# Reading an antibody interface on the flagellar protein FliT

Target, FliT from Pseudoalteromonas (possibly one domain of it): MVDIDGLFVKLDDATKAIEQEEYGKAQEGIVAISELLHAIEQHQWVEHQEKMVRFEQAFRTLLTQVAQAKEQTKDQLGTFRRNTGKLKAYRANL

Starting antibody Fv, VH and VL, each chain numbered sequentially as shown: VH: EVQLVQSGGGLVQPGRSLRLSCTASGFTDKDDYISWVRQAPGKGLEWVGFIFSKPRGGTTEYAASVKGRFTISRDDSKSIAYLQMNSLKTEDTAVYYCTRSDLVIAYWGQGTLVTVSS VL: DVVMTQSPLSLPVTPGEPASISCRSSQSLLDSNDVTSTDWYLQKPGQSPQLLIYLTVARASGVPDRFSGSGSGTDFTLKISRVEAEDVGVYYCMQLIQLPRLTFGPGTKVDIK

Predicted complex (target, then binder):
């Protein structure tokens, strides 16, 4: 059974990583979140539906920020290249 | 590979009912949203409603223009979503698209024409 | 409810020249700042909409690199660096502002002059 409050903690950590320009850490957080999202059981979704909708909205914002950073920051391209493979794998599974 | 194939549609008189189907194939994740979007002749895209996947509670929501007349349902064992349209009006004449989206990507069916005319 | 606008609504173009389409959310009417991304669709004549850009900047599979997206907040742009004849159609921006509701812009019709 997935820890729903733990999802929000991971989201917050990944968001802070982006704010600190630690994009590799943010990408690792995205992969971890994706794995947990796939493991959520139906009864958890029903019990926490409003919370989960807010989480998915916030998670889409996080994905957008990472995608924009890849486009906008050529100086940080090395870090993105190392970690974009994980993001692309996640998106291919969505 | 990934496909949404629609069926149903046609010409019906006002006040009658019609059911559209949307069959999904090639998807590996069942935790998504299925939405219906329509396009009246010569007009833009209009959201009709959605249904959550059953792991997400299976909740539905509808645009005000169709609420109370249209019902969205799904049969996940067959990977089919349905749009039941009751009390059809001439204003409901449109091409109806099903779309399936996750957090990131939306896929569209080929569209099904519904014409409501005397 | 959030209203999306697009500018221009009609865009006659000459092949080989650049084109730019703007999309704006009416978040000021809703006093919301949660609009942070948009998707772009092209509907070619007689076809269903097809995804071009998602997450504001990411090209969908098979989309040529002459298409690019940008923006943040409430203002988003689709650019075509060199328009081809096959690019004619109606371009829609779309946002998932209140998941899972879809909100579409009115469309921008791109035609060859």
């Amino acid at each position: 059974m997935v820890d729903i409050d733990g999802l929000f903690v991971k989201l917050d950590d990944a968001t802070k990583a982006i704010e600190q320009e630690e994009y590799g850490k943010a990408q690792e957080g995205i992969v971890a979140i994706s794995e947990l999202l796939h493991a959520i059981e139906q009864h958890q979704w029903v019990e926490h539906q409003e919370k989960m909708v807010r989480f998915e909205q916030a998670f889409r914002t996080l994905l957008t920020q990472v995608a924009q950073a890849k486009e906008q920051t050529k100086d940080q391209l090395g870090t993105f290249r190392r970690n974009t493979g994980k993001l692309k794998a996640y998106r291919a599974n969505l | 590979e990934v496909q949404l194939v629609q069926s149903g549609g046609g010409l019906v008189q006002p006040g009658r009912s019609l059911r559209l189907s949307c069959t999904a194939s090639g998807f590996t994740d069942k935790d998504d949203y299925i939405s219906w979007v329509r396009q009246a002749p010569g007009k833009g895209l209009e959201w009709v409603g959605f249904i959550f996947s059953k792991p997400r509670g299976g909740t539905t929501e509808y645009a005000a223009s169709v609420k109370g007349r249209f019902t969205i349902s799904r049969d996940d064992s067959k990977s089919i979503a349905y749009l039941q349209m009751n009390s059809l009006k001439t204003e409901d004449t449109a091409v109806y698209y099903c779309t399936r989206s996750d957090l990131v990507i939306a896929y569209w069916g080929q569209g099904t024409l519904v014409t409501v005319s005397s | 409810d959030v209203v999306m606008t697009q500018s221009p609504l009609s865009l006659p173009v000459t092949p080989g020249e650049p084109a730019s389409i703007s999309c704006r959310s009416s978040q000021s009417l809703l006093d919301s700042n949660d609009v942070t991304s948009t998707d772009w669709y092209l509907q070619k004549p007689g076809q269903s909409p097809q995804l071009l850009i998602y997450l504001t900047v990411a090209r969908a599979s098979g989309v040529p690199d002459r298409f690019s997206g940008s923006g943040s907040g409430t203002d988003f742009t689709l650019k075509i660096s060199r328009v081809e004849a096959e690019d004619v159609g109606v371009y829609y921006c779309m946002q998932l502002i209140q998941l899972p509701r879809l909100t579409f812009g009115p469309g921008t019709k791109v035609d060859i002059k």

Every structure and every binding effect described here is computed, not measured in a laboratory.

## CDR-H2, CDR-L1 and the CDR-H3/CDR-L2 pair

The first mutant puts leucine in place of Arg56 in VH, and this is predicted to weaken binding to the target greatly. The starting design is the reference here. Its Arg56, in CDR-H2, lies against the target's Trp45 and forms a salt bridge with the target's Glu56. The model settles on no reliable arrangement for the leucine, so there are no new contacts to read. A likely reason for the loss is that leucine has no charge to offer Glu56. The reference stays as it is.

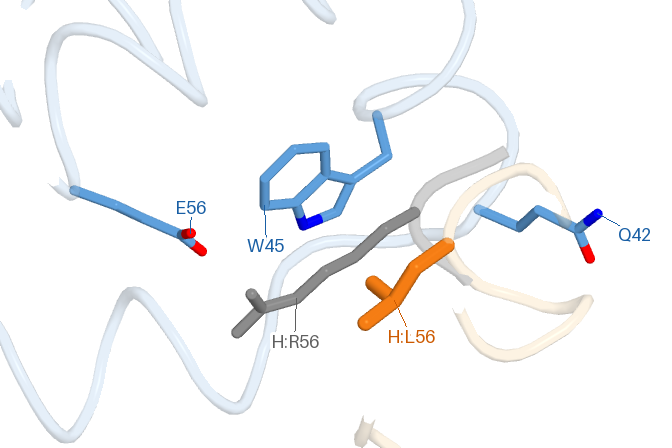
Leucine in place of VH Arg56, laid onto the earlier pose near target Gln42, Trp45 and Glu56; the old side chain is gray, the new one orange and the target's residues blue. Throughout, dashed lines are the polar contacts of just the one model drawn; the text goes by what most predictions agree on, which may be fewer bonds.

The second mutant carries two VL mutations in CDR-L1, glycine in place of Asp34 and proline in place of Thr36. With both on the binder, predicted binding falls far below the reference. Asp34 only grazes the target's Gln57, whereas Thr36 hydrogen-bonds to the target's Thr61 and rests against it. Again the model gives no trustworthy pose. Proline lacks threonine's hydroxyl, which may cost the contact with Thr61, but the two mutations arrive together and neither can be blamed alone. Neither is kept.

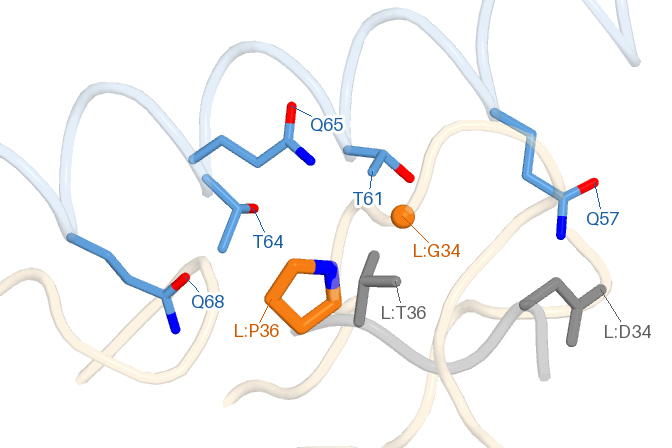
Glycine in place of VL Asp34 and proline in place of VL Thr36, laid onto the earlier pose near target Gln57, Thr61, Thr64, Gln65 and Gln68.

The third mutant pairs tyrosine in place of Asp102 in VH with valine in place of Leu55 in VL. The thing to know about this pair is that it weakens the predicted interaction with the target. In the reference, Asp102 of CDR-H3 touches the target's Leu94, and Leu55 of CDR-L2 covers the target's Arg60, Leu63 and Thr64. The mutant's own contacts cannot be read with confidence. Valine is smaller than leucine and may cover less of that patch, though the tyrosine could equally be at fault. The reference is unchanged.

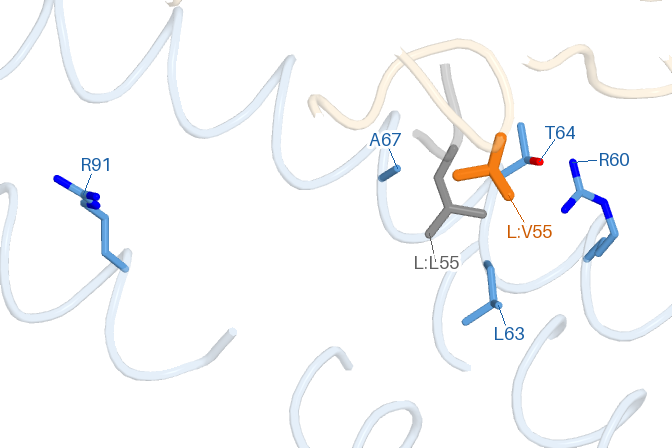
Valine in place of VL Leu55, near target Arg60, Leu63, Thr64, Ala67 and Arg91.

## The loops around Trp45 and Thr61

Next come glutamate in place of Lys54 in VH and isoleucine in place of Asp34 in VL. Try them together, and binding to the target rises, per the model. Residue 54, in CDR-H2, hydrogen-bonds to the target's Gln42 through its backbone, and glutamate keeps that bond. In CDR-L1, Asp34 grazes the target's Gln57, while Ile34 holds no lasting contact. The whole pose shifts: the backbone of VL Leu96 gains a hydrogen bond to Gln57, and VH Leu103 comes away from the target's Phe59. These contacts do not clearly explain the gain, nor do they divide it between the mutations. Both carry forward into the new reference.

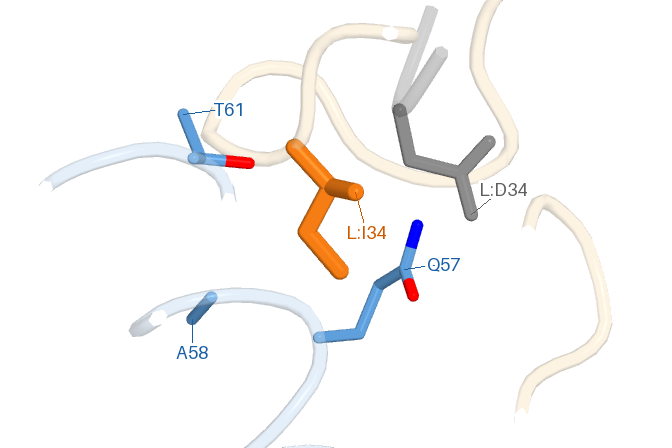
Isoleucine in place of VL Asp34, with the old binder laid onto the new pose, near target Gln57, Ala58 and Thr61.

Asparagine in place of Asp31 in VH is predicted to strengthen binding to the target. Asp31, in CDR-H1, has no steady partner on the target. Asn31 makes light contact with the target's Leu37, His38 and Trp45. The mutation removes a negative charge while keeping a polar side chain of similar size, which may suit this spot better, although such light contacts are thin evidence. Asn31 joins the reference.

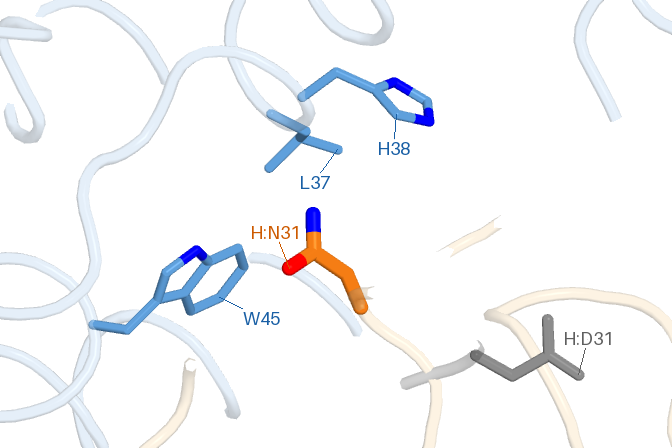
Asparagine in place of VH Asp31, with the old binder laid onto the new pose, near target Leu37, His38 and Trp45.

Now tyrosine in place of Ser37 in VL. With this mutation on the binder, predicted binding sits far below the reference. Ser37, in CDR-L1, hydrogen-bonds to the target's Arg60 and Thr64 and nestles against Thr64. No dependable pose emerges for the tyrosine. The plainest inference is size: a small side chain fits close to the target here, and a large ring may not. Serine stays.

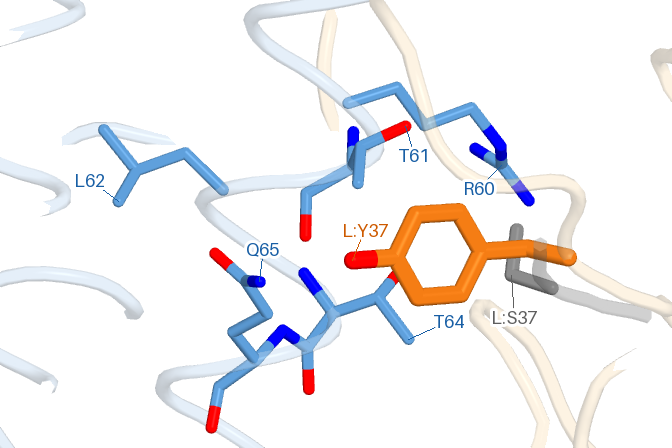
Tyrosine in place of VL Ser37, laid onto the earlier pose near target Arg60, Thr61, Leu62, Thr64 and Gln65.

The following mutant has lysine in place of Asn31 and alanine in place of Arg56, both in VH. The thing to know about this combination is that it weakens the predicted interaction with the target. Lys31 gains contact with the target's Trp45 and a salt bridge with its Glu56, while Ala56 loses Arg56's hold on those same two residues. The pose also moves. The backbone of VL Val35 gains a hydrogen bond to the target's Thr61, but VH Thr59 no longer packs against Gln49, and VL Leu55 leaves Arg60 and Thr64. A positive charge supplied from position 31 apparently does not make up for everything lost. The reference keeps Asn31 and Arg56.

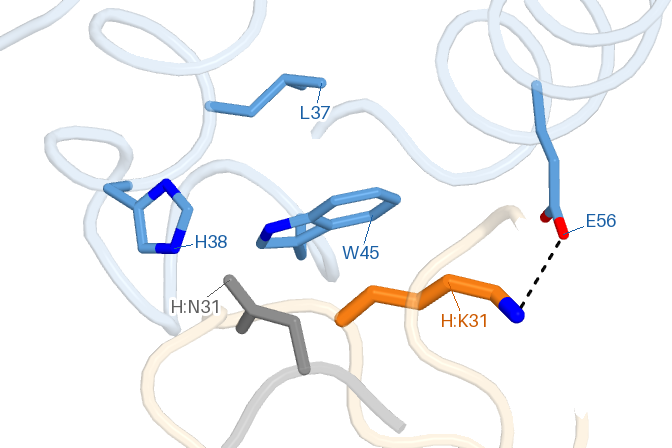
Lysine in place of VH Asn31, near target Leu37, His38, Trp45 and Glu56.

Try leucine in place of Pro55 in VH with lysine in place of Val35 in VL, and binding to the target rises, per the model. Pro55, in CDR-H2, only brushes the target's Gln42 and Trp45, while Leu55 packs firmly against both. In CDR-L1, Val35 has no steady contact, but Lys35 lies against the target's Thr61 and hydrogen-bonds to it through its backbone. VL Ile34 also reaches the target's Ala58. Extra nonpolar contact with Trp45 may help, yet the pair was never separated. Both mutations enter the reference.

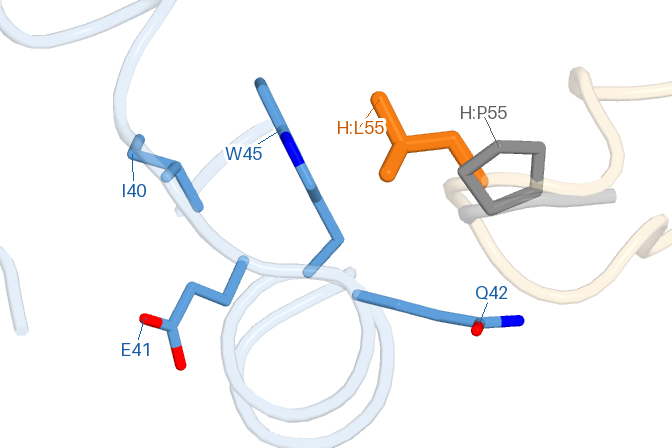
Leucine in place of VH Pro55, near target Ile40, Glu41, Gln42 and Trp45.

## CDR-H3 and the VL loops

Asparagine in place of Asp102 in VH is predicted to leave binding to the target about unchanged. In the current reference, Asp102 of CDR-H3 has no steady contact, and Asn102 packs against the target's Leu94. That single added contact, between a polar side chain and a nonpolar one, seems to be worth little. Asp102 remains.

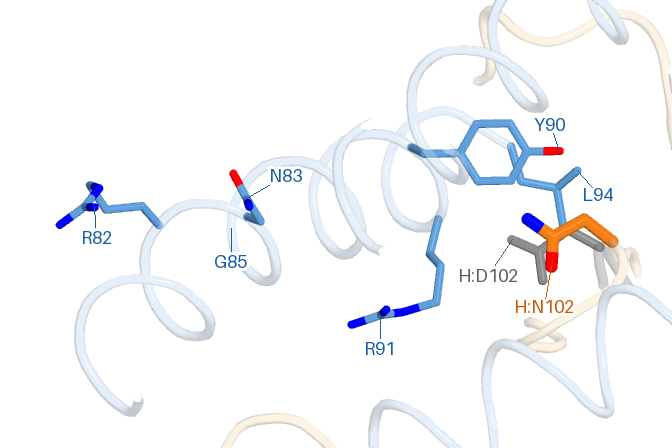
Asparagine in place of VH Asp102, near target Arg82, Asn83, Gly85, Tyr90, Arg91 and Leu94.

Tyrosine in place of Ile34 in VL returns to CDR-L1. With it on the binder, predicted binding is level with the reference. Ile34 packs on the target's Gln57 and Ala58; Tyr34 keeps Gln57 only, and VL Leu55 loses its contact with Thr64. A large, partly nonpolar side chain of either kind seems acceptable here. The reference keeps isoleucine.

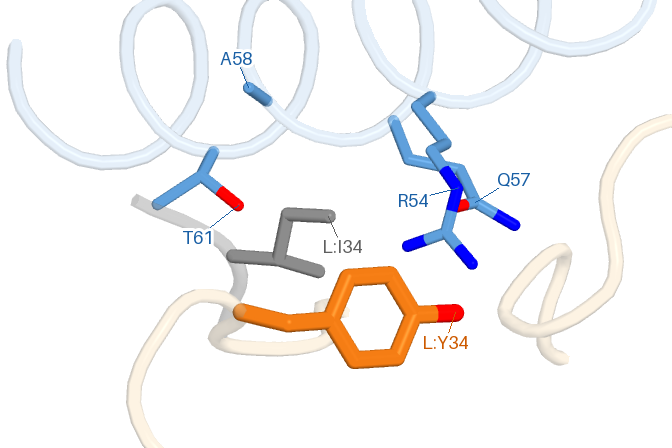
Tyrosine in place of VL Ile34, near target Arg54, Gln57, Ala58 and Thr61.

Another mutant combines asparagine in place of Asp102 in VH with threonine in place of Leu99 in VL. The thing to know about this pair is that it leaves the predicted interaction with the target much as it was. Asn102 finds no steady partner this time. In CDR-L3, Leu99 packs on the target's Glu56 and Gln57, whereas Thr99 merely skims Val53 and Gln57, and the backbone of VL Ile97 loses its hydrogen bond to Gln57. On contacts alone one would have expected a predicted loss, so they do not explain the level result. Neither mutation is adopted.

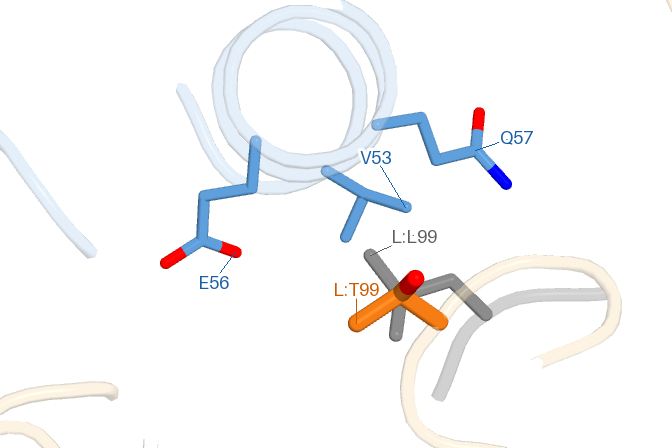
Threonine in place of VL Leu99, near target Val53, Glu56 and Gln57.

Try tryptophan in place of Tyr54 together with proline in place of Val57, both in VL, and binding to the target drops sharply, per the model. Tyr54, a framework residue, has no steady contact, but Trp54 packs on the target's Thr64 and Leu94. Val57, in CDR-L2, covers the target's Ala67, Gln68 and Glu71, and Pro57 holds none of them steadily. The pose shifts as well. VH Leu103 gains Arg60, VL Ile34 gains Arg54, and the backbone of VL Leu96 bonds to Gln57; in exchange, VL Lys35 loses Thr61 and the backbone of VH Val104 loses its hydrogen bond to Arg60. Losing Val57's nonpolar cover may matter, but the pair cannot be untangled. The reference stands.

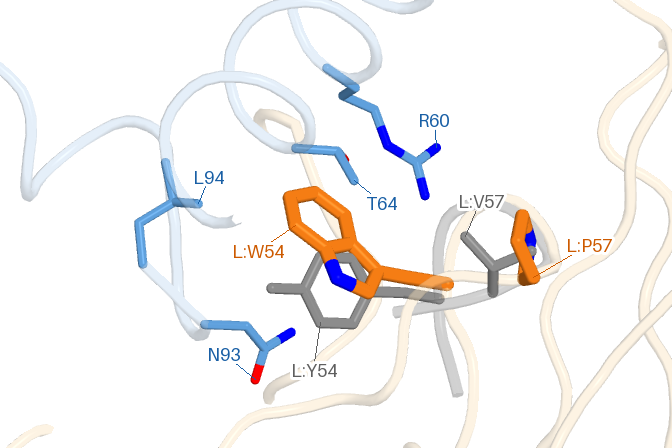
Tryptophan in place of VL Tyr54 and proline in place of VL Val57, with the old binder laid onto the new pose, near target Arg60, Thr64, Asn93 and Leu94.

Tyrosine in place of Leu99 in VL is predicted to strengthen binding to the target. Leu99 packs on the target's Glu56 and Gln57. Tyr99 keeps both, adds Val53, and hydrogen-bonds to Glu56. Elsewhere, VH Leu103 gains Arg60, while VH Asn31 loses Trp45, VH Phe52 loses Gln49, and the backbone of VH Val104 loses its bond to Arg60. Tyrosine brings both an aromatic ring and a polar hydroxyl, a plausible match for a patch that mixes nonpolar and charged residues. This mutation came alone, so the predicted gain belongs to it, and Tyr99 joins the reference.

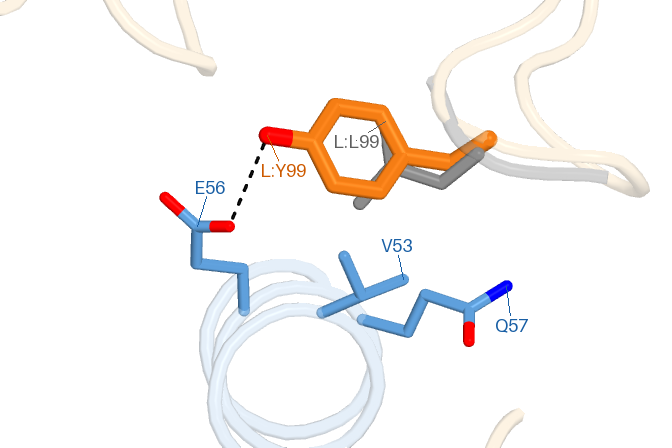
Tyrosine in place of VL Leu99, near target Val53, Glu56 and Gln57.

## The VH–VL centre and the CDR-H2 flank

Valine replaces Leu103 in VH and Ile97 in VL. With both on the binder, predicted binding is about equal to the reference. In CDR-H3, Val103 keeps leucine's contacts with the target's Glu56 and Arg60, including the backbone hydrogen bond to Arg60. In CDR-L3, residue 97 grazes Gln57 either way. VH Asn31 gains Trp45 and VL Ser37 a hydrogen bond to Thr64, while VL Leu55 loses Ala67. One modest nonpolar side chain seems to stand in for another. The reference is unchanged.

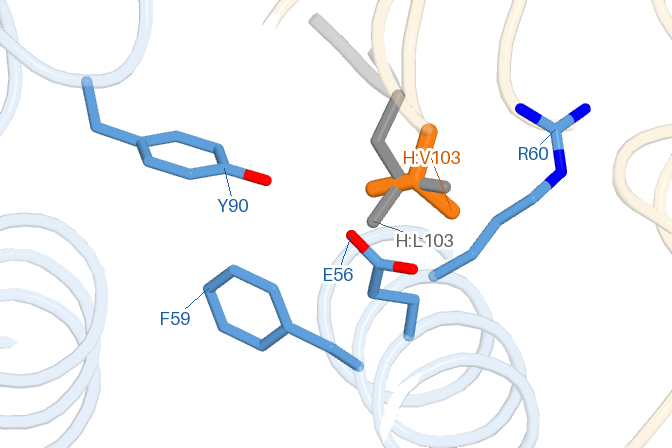
Valine in place of VH Leu103, near target Glu56, Phe59, Arg60 and Tyr90.

The next mutant has alanine in place of Gly57 in VH and tryptophan in place of Asn33 in VL. The thing to know about this pair is that it leaves the predicted interaction with the target about the same. In CDR-H2, Ala57 grazes the target's Val46 and Gln49 just as glycine does. In CDR-L1, Asn33 brushes Ala58 and Thr61, whereas Trp33 turns to Leu11 and Asp12. VH Asn31 also gains Trp45. More contact, evidently, need not mean stronger predicted binding. Neither mutation is kept.

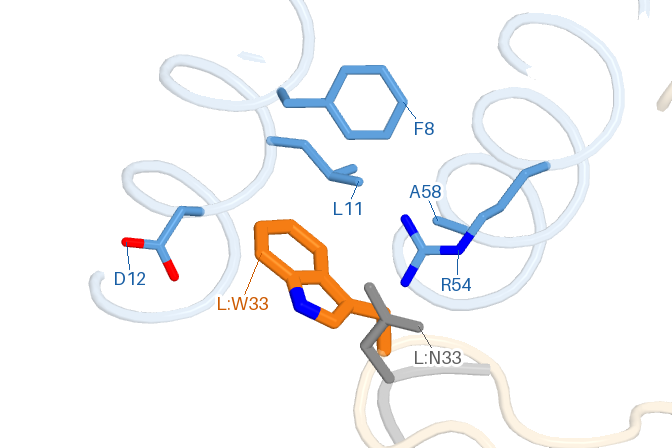
Tryptophan in place of VL Asn33, near target Phe8, Leu11, Asp12, Arg54 and Ala58.

Try valine in place of Arg56 in VH, and binding to the target drops sharply, per the model. In this reference, Arg56 packs on the target's Trp45, forms a salt bridge with its Glu56, and hydrogen-bonds to Gln49 through its backbone. Val56 keeps only Trp45. VH Asp29 also loses its hydrogen bond to His38, and VH Leu55 its packing on Trp45. Touching Trp45 is apparently not enough without a charge to meet Glu56. Arginine stays.

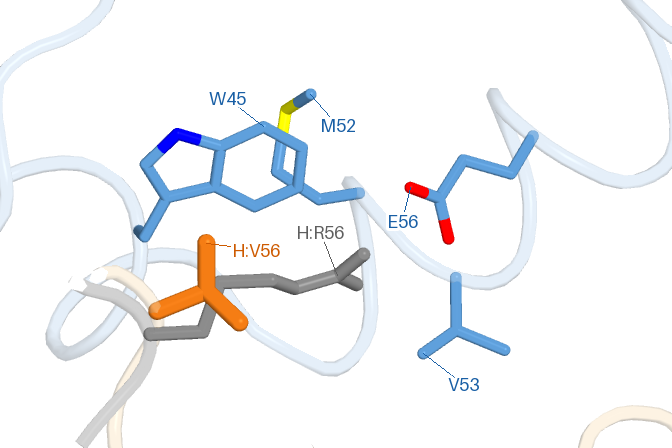
Valine in place of VH Arg56, near target Trp45, Met52, Val53 and Glu56.

Tyrosine in place of Thr59 in VH is predicted to leave binding to the target about unchanged. Thr59, in CDR-H2, hydrogen-bonds to the target's Gln49. Tyr59 packs against that residue instead, and VH Phe52 joins it there. One kind of contact with Gln49 seems to trade evenly for another. Threonine remains.

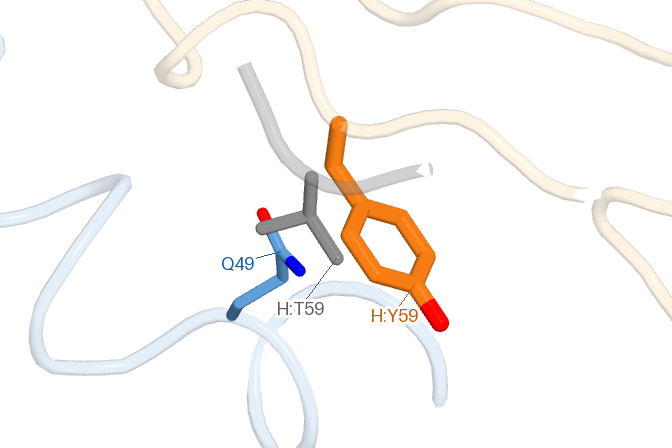
Tyrosine in place of VH Thr59, near target Gln49.

Lysine in place of Gly57 in VH comes with alanine in place of Leu55 in VL. With both on the binder, predicted binding falls far below the reference. Lys57 gains packing on the target's Gln42 and Val46. In CDR-L2, Leu55 covers Arg60, Leu63, Thr64 and Ala67, and Ala55 retains only Thr64. VH Thr59 gains packing on Gln49, but the backbone of VH Arg56 loses its bond to Gln49, VH Leu103 loses Arg60, and VL Ser37 loses its packing on Thr64. Alanine's small side chain probably leaves part of the patch uncovered, though the lysine may share the blame. Neither is adopted.

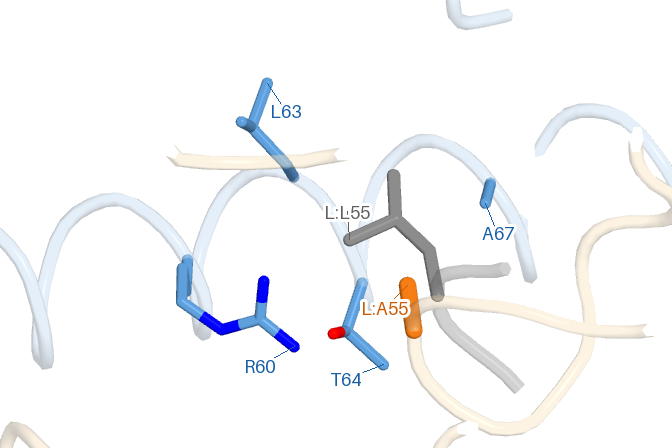
Alanine in place of VL Leu55, near target Arg60, Leu63, Thr64 and Ala67.

## The complete interface

The overall best is therefore the reference that gained Tyr99 in VL. It carries Asn31, Glu54 and Leu55 in VH, and Ile34, Lys35 and Tyr99 in VL, and is predicted to bind far better than the starting design.

Final design, VH and VL: VH: EVQLVQSGGGLVQPGRSLRLSCTASGFTDKNDYISWVRQAPGKGLEWVGFIFSELRGGTTEYAASVKGRFTISRDDSKSIAYLQMNSLKTEDTAVYYCTRSDLVIAYWGQGTLVTVSS VL: DVVMTQSPLSLPVTPGEPASISCRSSQSLLDSNIKTSTDWYLQKPGQSPQLLIYLTVARASGVPDRFSGSGSGTDFTLKISRVEAEDVGVYYCMQLIQYPRLTFGPGTKVDIK

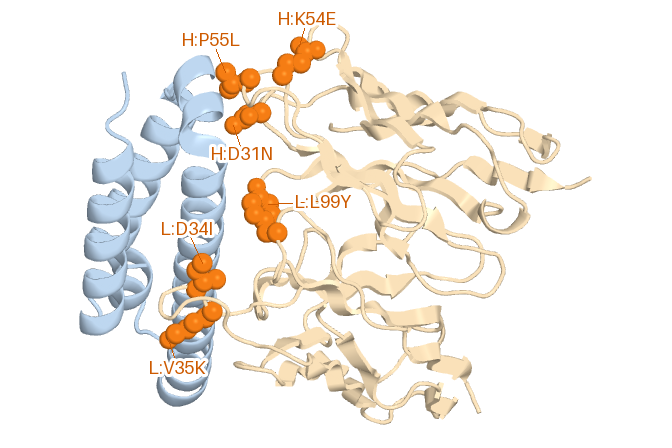
The whole final complex, with the target pale blue, the binder pale orange, and the side chains that differ from the start shown as orange spheres.

## What this target wants from a binder

The predictions favor a positive charge at VH position 56, where arginine meets the target's Glu56 and Trp45. Leucine and valine each fare far worse there alone, and alanine does worse alongside a second mutation. Beside it, at VH 55, a nonpolar side chain that packs on Trp45 looks favorable, although leucine was tested only together with VL Lys35.

At VL 99, the predictions favor tyrosine, which can both pack and hydrogen-bond around Glu56. At VL 37, they favor small, polar serine over bulky tyrosine. Leucine at VL 55 and valine at VL 57 offer nonpolar cover from Arg60 along to Glu71; every replacement tried at either position fares worse, but always with a partner mutation, so their importance is likely rather than proven.

Other positions look more forgiving. VH 59 accepts threonine or tyrosine, VL 34 isoleucine or tyrosine, and VH 102 aspartate or asparagine, all with little predicted change. VH 31 favors asparagine over aspartate.

What to avoid, on these predictions, is giving up the charge facing Glu56, crowding the space at Ser37, or counting new contacts as gains in themselves. One loose end remains: VL Arg59 sits near the target's Lys74, a pairing of like charges that no mutant here tests.